# Editing a minibinder against a DUF1987 protein

The target, a DUF1987 domain-containing protein from Bacteroidota, possibly a single domain of it: MESIQISATENSPEINFNINEGLFIIKGKSIVSEVDKFYAPILDWLQEFQTKATSEINFIFDLEYFNIFSSKRILFILYTLSDIRARGIDVRVTWYFSMEDDDMKEVGEDYACMVNIPFDFISKSVAHELI

The starting binder, 89 residues long: HDEEVPRRYRRDAFREARRMAEEFKRDYPNVETAEDVENAQEAVTLILDAATATDKEEKKAALRELIELVKRIGANRFAELVERKLAEV

Predicted complex (target, then binder):
Amino acid sequence: MESIQISATENSPEINFNINEGLFIIKGKSIVSEVDKFYAPILDWLQEFQTKATSEINFIFDLEYFNIFSSKRILFILYTLSDIRARGIDVRVTWYFSMEDDDMKEVGEDYACMVNIPFDFISKSVAHELI
Amino acid sequence: HDEEVPRRYRRDAFREARRMAEEFKRDYPNVETAEDVENAQEAVTLILDAATATDKEEKKAALRELIELVKRIGANRFAELVERKLAEV
Repeated sequence: MESIQISATENSPEINFNINEGLFIIKGKSIVSEVDKFYAPILDWLQEFQTKATSEINFIFDLEYFNIFSSKRILFILYTLSDIRARGIDVRVTWYFSMEDDDMKEVGEDYACMVNIPFDFISKSVAHELI
Repeated sequence: HDEEVPRRYRRDAFREARRMAEEFKRDYPNVETAEDVENAQEAVTLILDAATATDKEEKKAALRELIELVKRIGANRFAELVERKLAEV
């Protein structure tokens, strides 16, 4: 199966699932209004990957922001990872949060309580973004 | 509809979902088979749906479906908690 890459937009995150490198990243903002249209192909890809995964997985959530409608789709991604882990594969989640954004860390902790996957929470400083 | 102010509303919803998921797990502790996993995942999905619902009819529908599921799998104390929450909507 092929790797999947979707460029970020103002309202949707970058998706970079590279099977050959074992790199799985969701990065940016998820504030799409038609959230199912954006996430359906991603979830379909993960459902296929679930049965084919054989190597250790570190799945990275590097989200600056997400709306209420994205919440369930993030949970479904986590359930697919949990199913892979149940097959005996070492799966972990890396959850980034800005040092000044306790809300994003707390939400990640709440997801960690809902699923059976080890989370690593990593703070990052405000990104260098000069005009 | 609520895109501009999602975080404050989101935090309360997620805290509620976590509390409900913890109560469910206390009443459904023995998750061993693939069927047990599916049941637990479906229950937590409905908990999140109910907690994050933006519309009363959507919330009621999720809570009714949750009650039906958790009674079927024998989590009857949790079902009573959910029935009380449904009555408050």

The binder's first helix lies along target residues D103 to M114, where acidic side chains mix with nonpolar ones. Its second helix follows the target helix running from I68 to D83. All structures and binding effects here come from computation, and none is an experimental finding. Each mutant is compared with the parent sequence, the best design up to that point, which stays in place unless a mutant outranks it.

## E3F and F14R

What happens when binder E3, a loop residue with no steady contact, becomes phenylalanine, and F14, nestled against target S71, V107, D110 and Y111, becomes arginine?

Predicted affinity is lower. F3 finds no partner. R14 forms salt bridges with target D103, E106 and D110 but leaves S71 and Y111, while binder R11 loses its bridge to E106. The new ion pairs may not repay the lost packing.

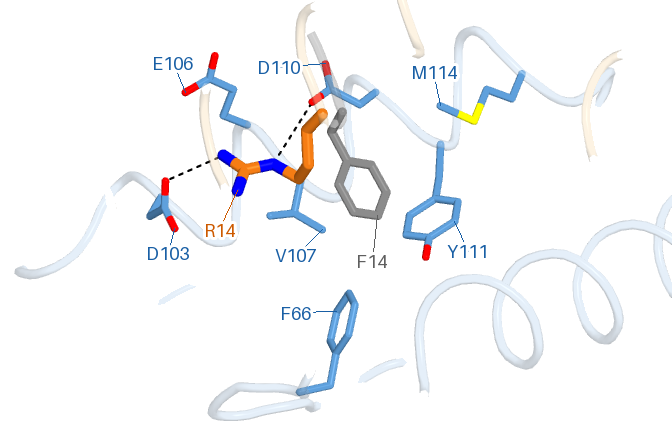
F14R near target D103, E106, V107, D110 and Y111, with the old side chain gray, the new one orange and target residues blue. These views use one predicted model apiece and draw its polar contacts as dashes; the text counts only contacts that most of the models share.

## E3D and A17P

How does the binder respond to shortening E3 and putting proline at A17, which only grazes target M114?

It ranks far worse. Contacts at both positions are unchanged and do not explain the drop. Proline, lacking a backbone NH, probably strains the first helix.

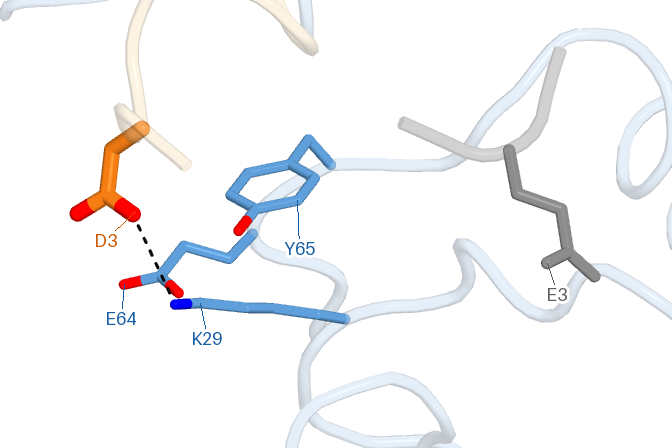
E3D near target K29, E64 and Y65, with the old binder laid onto the new pose.

## R18Y

Binder R18 rests against target D110 and C113 and forms a salt bridge with D110. What does tyrosine do there?

This single edit is predicted to impair binding severely, leaving no reliable pose. Tyrosine cannot supply the positive charge that D110 appears to favor.

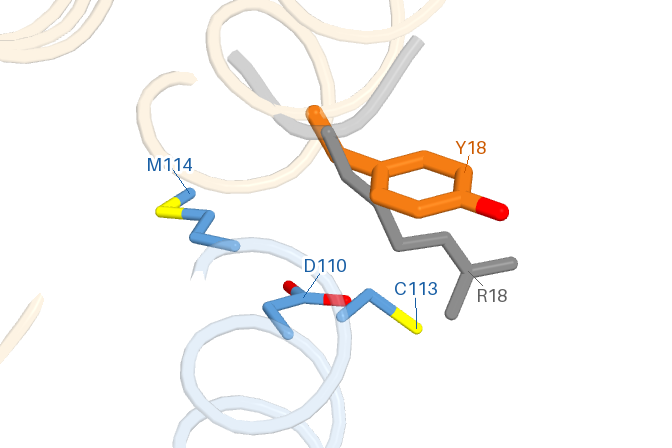
R18Y beside target D110, C113 and M114.

## E3I, T45I and D49F

What if the binder's contact-free E3, its T45 (against target F76) and its D49 (paired with target K72) all turn hydrophobic?

The mutant is a much poorer predicted binder, and its placement is uncertain. Losing the charge opposite K72 is a plausible cause, though the edits cannot be separated.

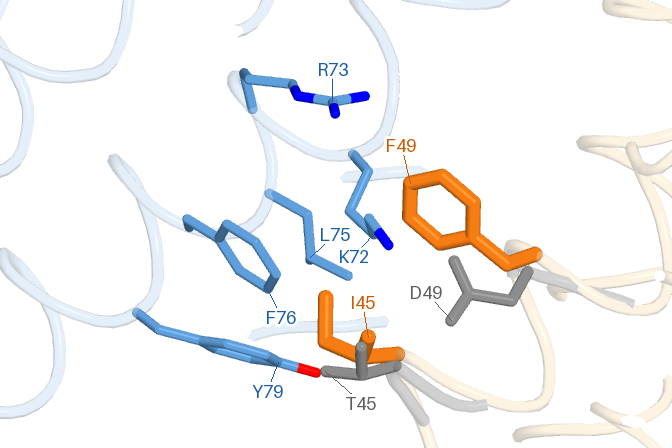
T45I and D49F near target K72, F76 and Y79, with the mutant laid onto the parent's pose.

## Q41M

Binder Q41 lies against target Y79 and hydrogen-bonds to both Y79 and D83. How does methionine compare?

It ranks worse. M41 still touches Y79, but both hydrogen bonds vanish and the pose shifts. The position seems to need a donor for D83 as well as bulk.

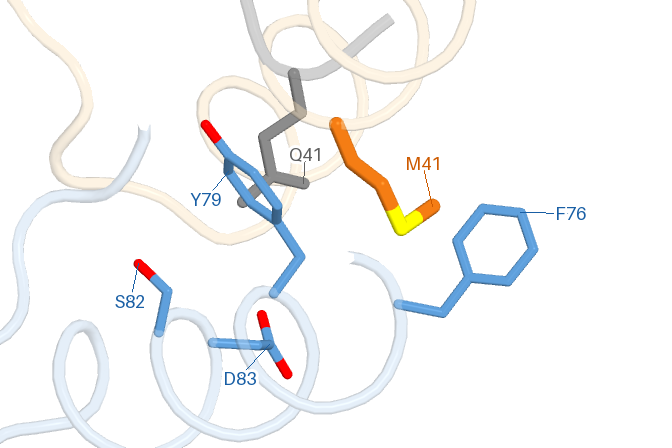
Q41M near target F76, Y79, S82 and D83.

## E3V, F14Y and L48I

What follows from valine at binder E3, a hydroxyl on the F14 ring by target V107 and Y111, and isoleucine for L48, which touches target L75?

Predicted affinity falls sharply, and no dependable pose emerges. These modest changes may disturb a close fit at 14 or 48, but no one edit can be blamed.

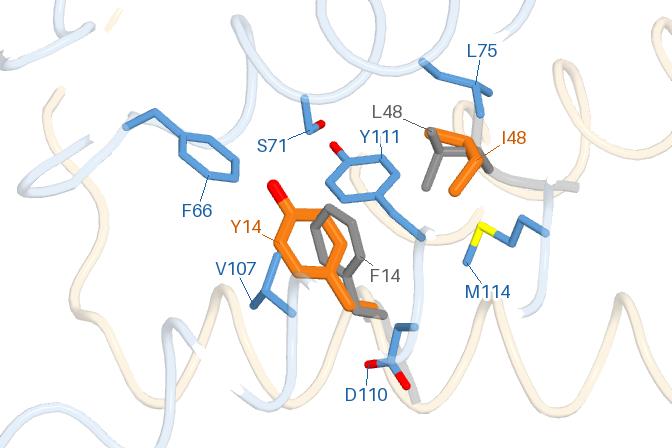
F14Y and L48I among target S71, L75, V107, Y111 and M114.

## R7H

Binder R7 just brushes target Y65. Does histidine change anything?

Predicted binding is about the same, so the parent sequence stays. H7 hydrogen-bonds to target D101 and leans on D103, contacts that perhaps count for little at the interface's edge.

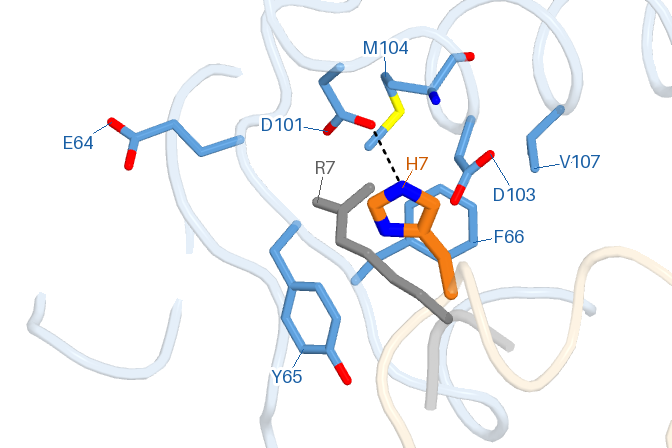
R7H near target Y65, D101 and D103.

## P6S and F14K

How does the binder fare with serine for P6, a loop residue resting on target Y65, and lysine for F14, beside target V107 and Y111?

It ranks far worse and cannot be placed with confidence. As with arginine, a charged chain at 14 may suit these nonpolar neighbors badly, though losing the rigid proline could also contribute.

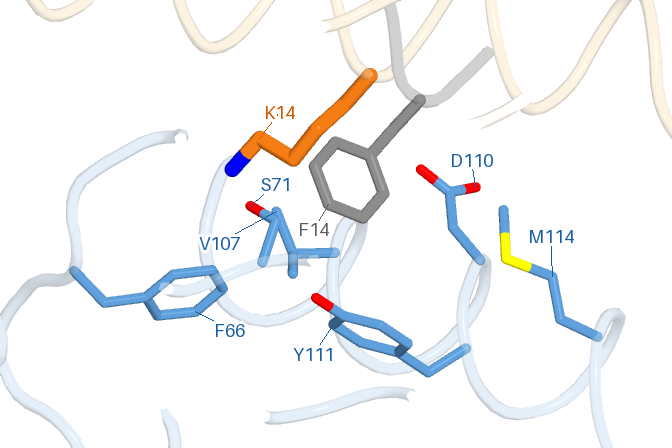
F14K near target S71, V107, D110 and Y111.

## R15L and K25R

Binder R15 forms a salt bridge with target E106, and K25 hydrogen-bonds to the backbone of target C113. What do leucine and arginine, respectively, bring?

The pair is predicted to impair binding. R25 preserves the backbone bond, whereas L15 merely skims target D110. The missing bridge to E106 is the likelier cost.

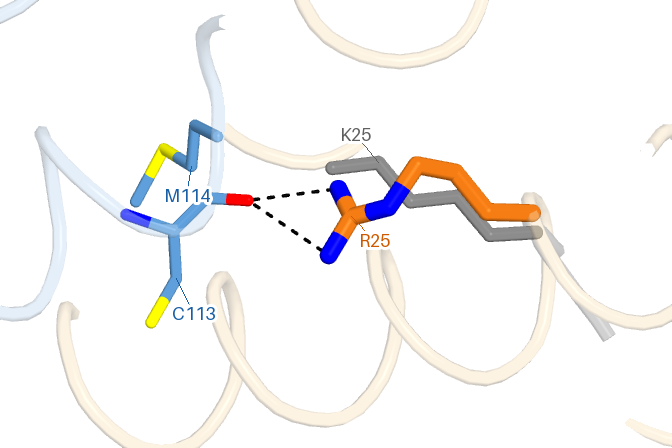
K25R beside target C113 and M114.

## R11H and Q41L

What about histidine for binder R11, which pairs with target D103 and E106, together with leucine for Q41, the partner of target Y79 and D83?

Predicted affinity is much lower. H11 offers just a hydrogen bond to E106, and L41 touches Y79 without reaching D83. Both helices give up polar links to acidic residues, which probably adds up.

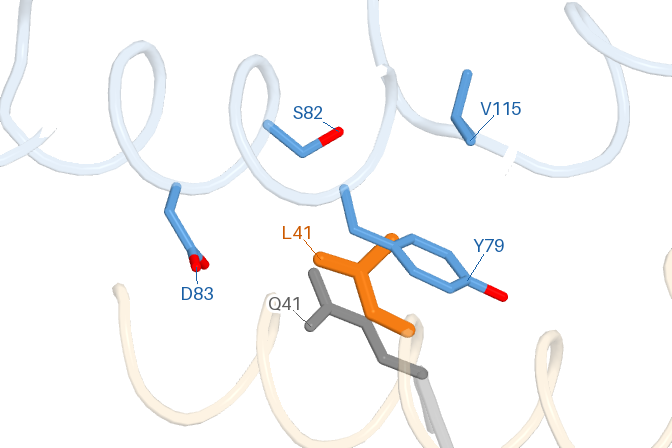
Q41L near target Y79, S82 and D83.

## R7A and R18L

What is the effect of alanine at binder R7, only lightly touching target Y65, plus leucine at R18, which bridges to target D110?

The mutant ranks far worse, with no trustworthy pose. Since histidine is tolerated at 7 and tyrosine is not at 18, suspicion falls on losing R18.

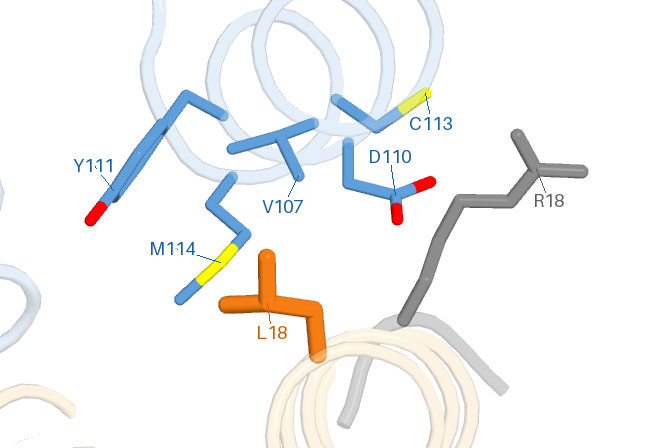
R18L near target D110, C113 and M114.

## F14R, R15E and R18D

Binder F14 sits by target V107 and Y111, while R15 and R18 pair with target E106 and D110. What if the ring becomes arginine and both arginines become acids?

Predicted binding is greatly impaired, and the pose is unresolved. E15 and D18 would face like charges, so repulsion likely compounds the loss of the ring.

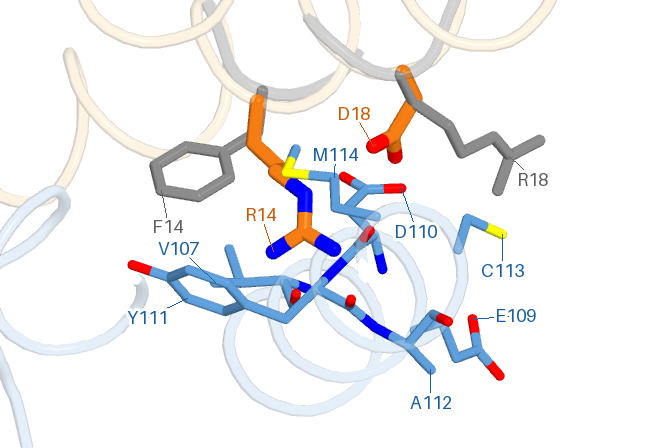
F14R and R18D near target V107, D110 and Y111, with the mutant laid onto the parent's pose.

## L48F

Binder L48 touches target L75 from the second helix. How does a larger, aromatic side chain do?

This is a better predicted binder and becomes the parent sequence. F48 reaches target S71, K72, L75, Y111 and M114, apparently filling space between the two target helices. Binder T45 also gains a backbone hydrogen bond with target Y79.

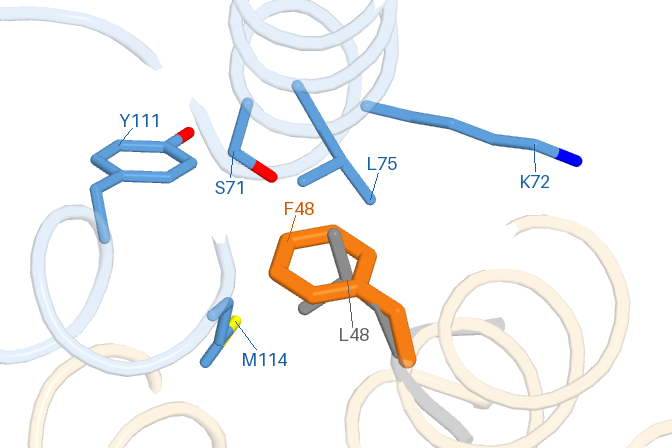
L48F among target S71, K72, L75, Y111 and M114.

## R15Q and V44K

What comes of glutamine for binder R15, the partner of target E106, and lysine for V44, now in faint contact with target Y79 and M114?

Predicted affinity drops steeply. Q15 hardly reaches E106, K44 adds no firm contact, and binder K25 loses its bond to target C113. Removing a useful charge and placing another beside nonpolar groups may both hurt.

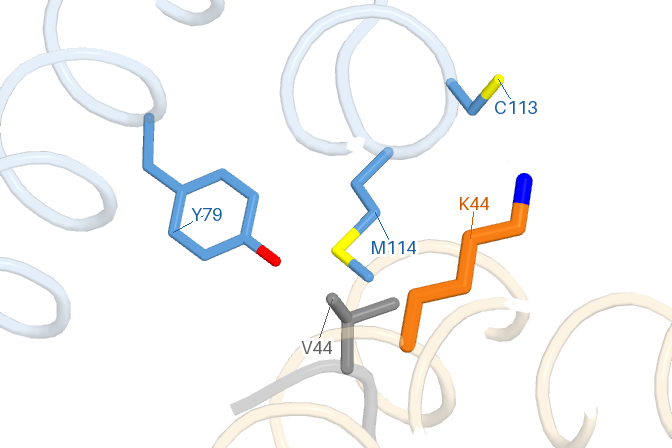
V44K near target Y79, C113 and M114.

## F14H

With F48 in place, what does histidine do for binder F14, which lies against target S71, V107, D110 and Y111?

The mutant ranks about level with the parent sequence and is not kept. H14 hydrogen-bonds to S71 and still meets V107 and Y111. Binder Q41 and T45 lose hydrogen bonds with target Y79, possibly cancelling any gain.

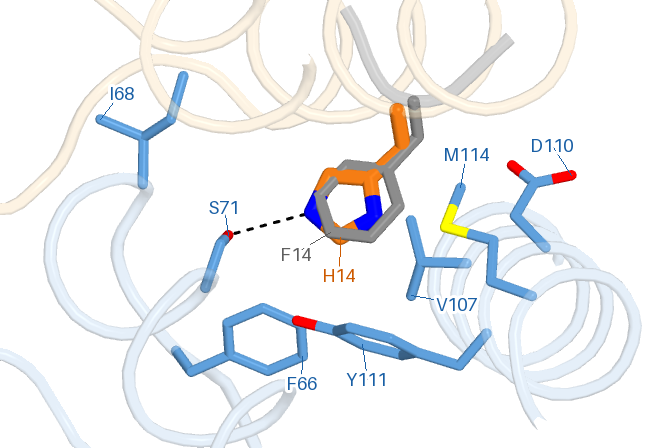
F14H near target F66, S71, V107 and Y111.

## F14H and F48L

What if the same histidine replaces binder F14 while F48, which spans target L75, Y111 and M114, returns to leucine?

Predicted affinity is higher, and this becomes the parent sequence. H14 bonds to target S71 and packs against V107, D110 and Y111, while L48 touches S71 and L75. Only F14H now differs from the start, so histidine helps alongside leucine but not alongside phenylalanine. The two rings may compete for space near S71 and Y111.

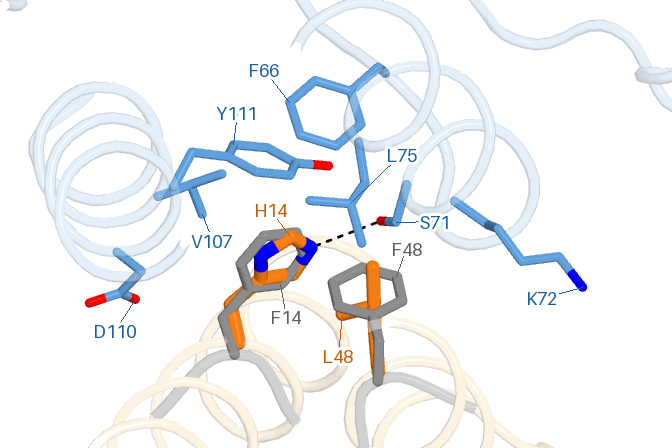
F14H and F48L near target S71, L75, V107 and Y111.

## R11H, H14W and R15H

Binder R11 and R15 bridge to target D103 and E106, and H14 bonds to target S71. How do two histidines flanking a tryptophan compare?

They make a much poorer predicted binder. W14 extends to target M114 but loses the hydrogen bond to S71. H11 bonds to D103 and E106, and H15 makes only glancing contact. Extra bulk seemingly cannot offset the lost salt bridges.

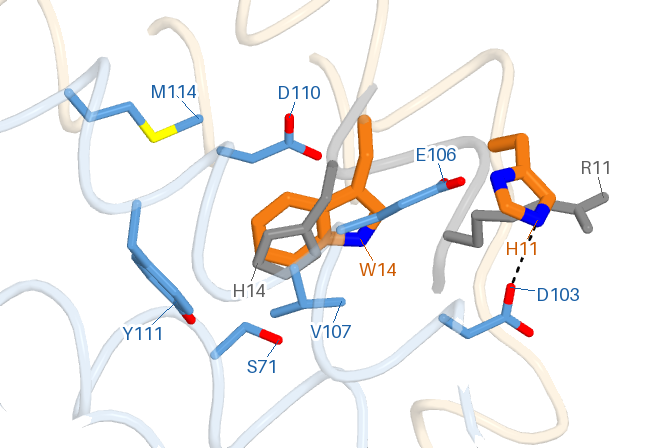
H14W and R11H near target S71, D103, E106, Y111 and M114.

## R10L, Q41R and V44L

Binder R10 touches target F66 and bonds to its backbone, Q41 meets target Y79 and D83, and V44 contacts target Y79 and M114. What happens with leucine, arginine and leucine in their places?

The combination is predicted to improve binding, and all three edits carry forward. L10 settles against target F66, I68 and V107, a nonpolar patch. R41 hydrogen-bonds with the Y79 backbone and forms a salt bridge with D83, while L44 stays on M114. Each suits its surroundings, but their shares of the gain are unknown.

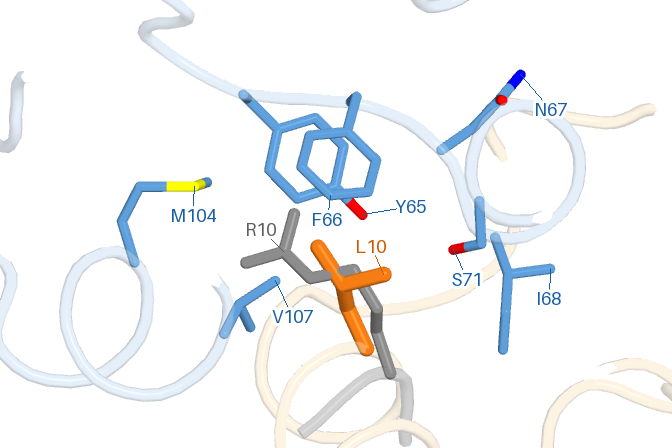
R10L near target F66, I68 and V107.

## Y9L, H14I and T52V

What about leucine for binder Y9, which grazes target I68, isoleucine for H14, bonded to target S71, and valine for T52, which rests on I68?

Predicted affinity is essentially unchanged, and the parent sequence stays. L9 has no steady contact and V52 remains on I68. I14 packs against target V107 and Y111 without the S71 bond, suggesting that bond is dispensable in this combination.

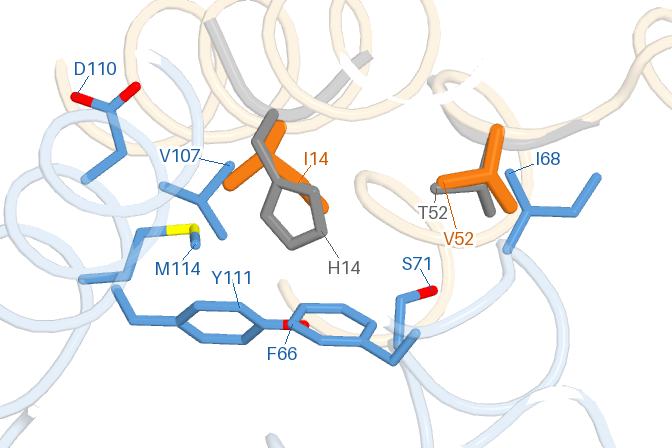
H14I and T52V near target I68, S71, V107 and Y111.

## What this target wants from a binder

The best design carries R10L, F14H, Q41R and V44L. It ranks far better than the start, and its interface is modelled with confidence.

Its sequence: HDEEVPRRYLRDAHREARRMAEEFKRDYPNVETAEDVENAREALTLILDAATATDKEEKKAALRELIELVKRIGANRFAELVERKLAEV

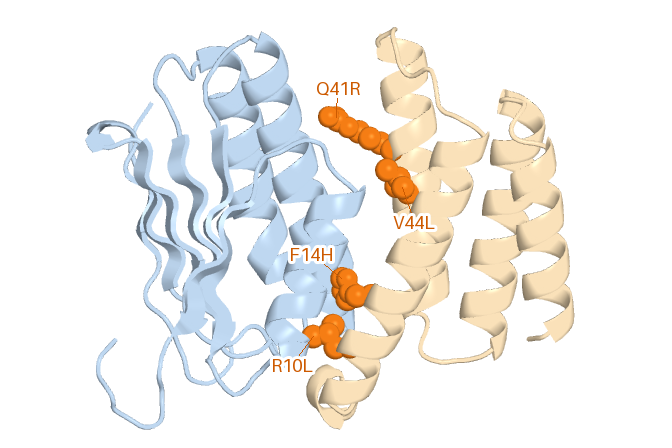
The final complex, with the target pale blue, the binder pale orange and side chains that differ from the start shown as orange spheres.

On the binder's first helix, the predictions favor arginines at 11, 15 and 18, facing target D103, E106 and D110. Position 14 suits a moderately sized, uncharged side chain against target V107 and Y111, with histidine also bonding to S71. Leucine at 10 fits the target's F66 and I68, and a basic residue at 25 reaches the backbone of target C113.

On the second helix, they favor a hydrogen-bond donor at 41 for target D83, with arginine in the best design. Nonpolar side chains at 44 and 48 cover target M114 and L75, and binder D49 pairs with target K72. Positions 14 and 48 should be chosen together, since the predicted gains from H14 and F48 do not add.

The predictions argue against proline within the first helix, removing or reversing the charges opposite the target's acidic stretch, and a purely nonpolar residue at 41. They also disfavor a charge at 14 or 44, though that evidence comes from mutants with several edits.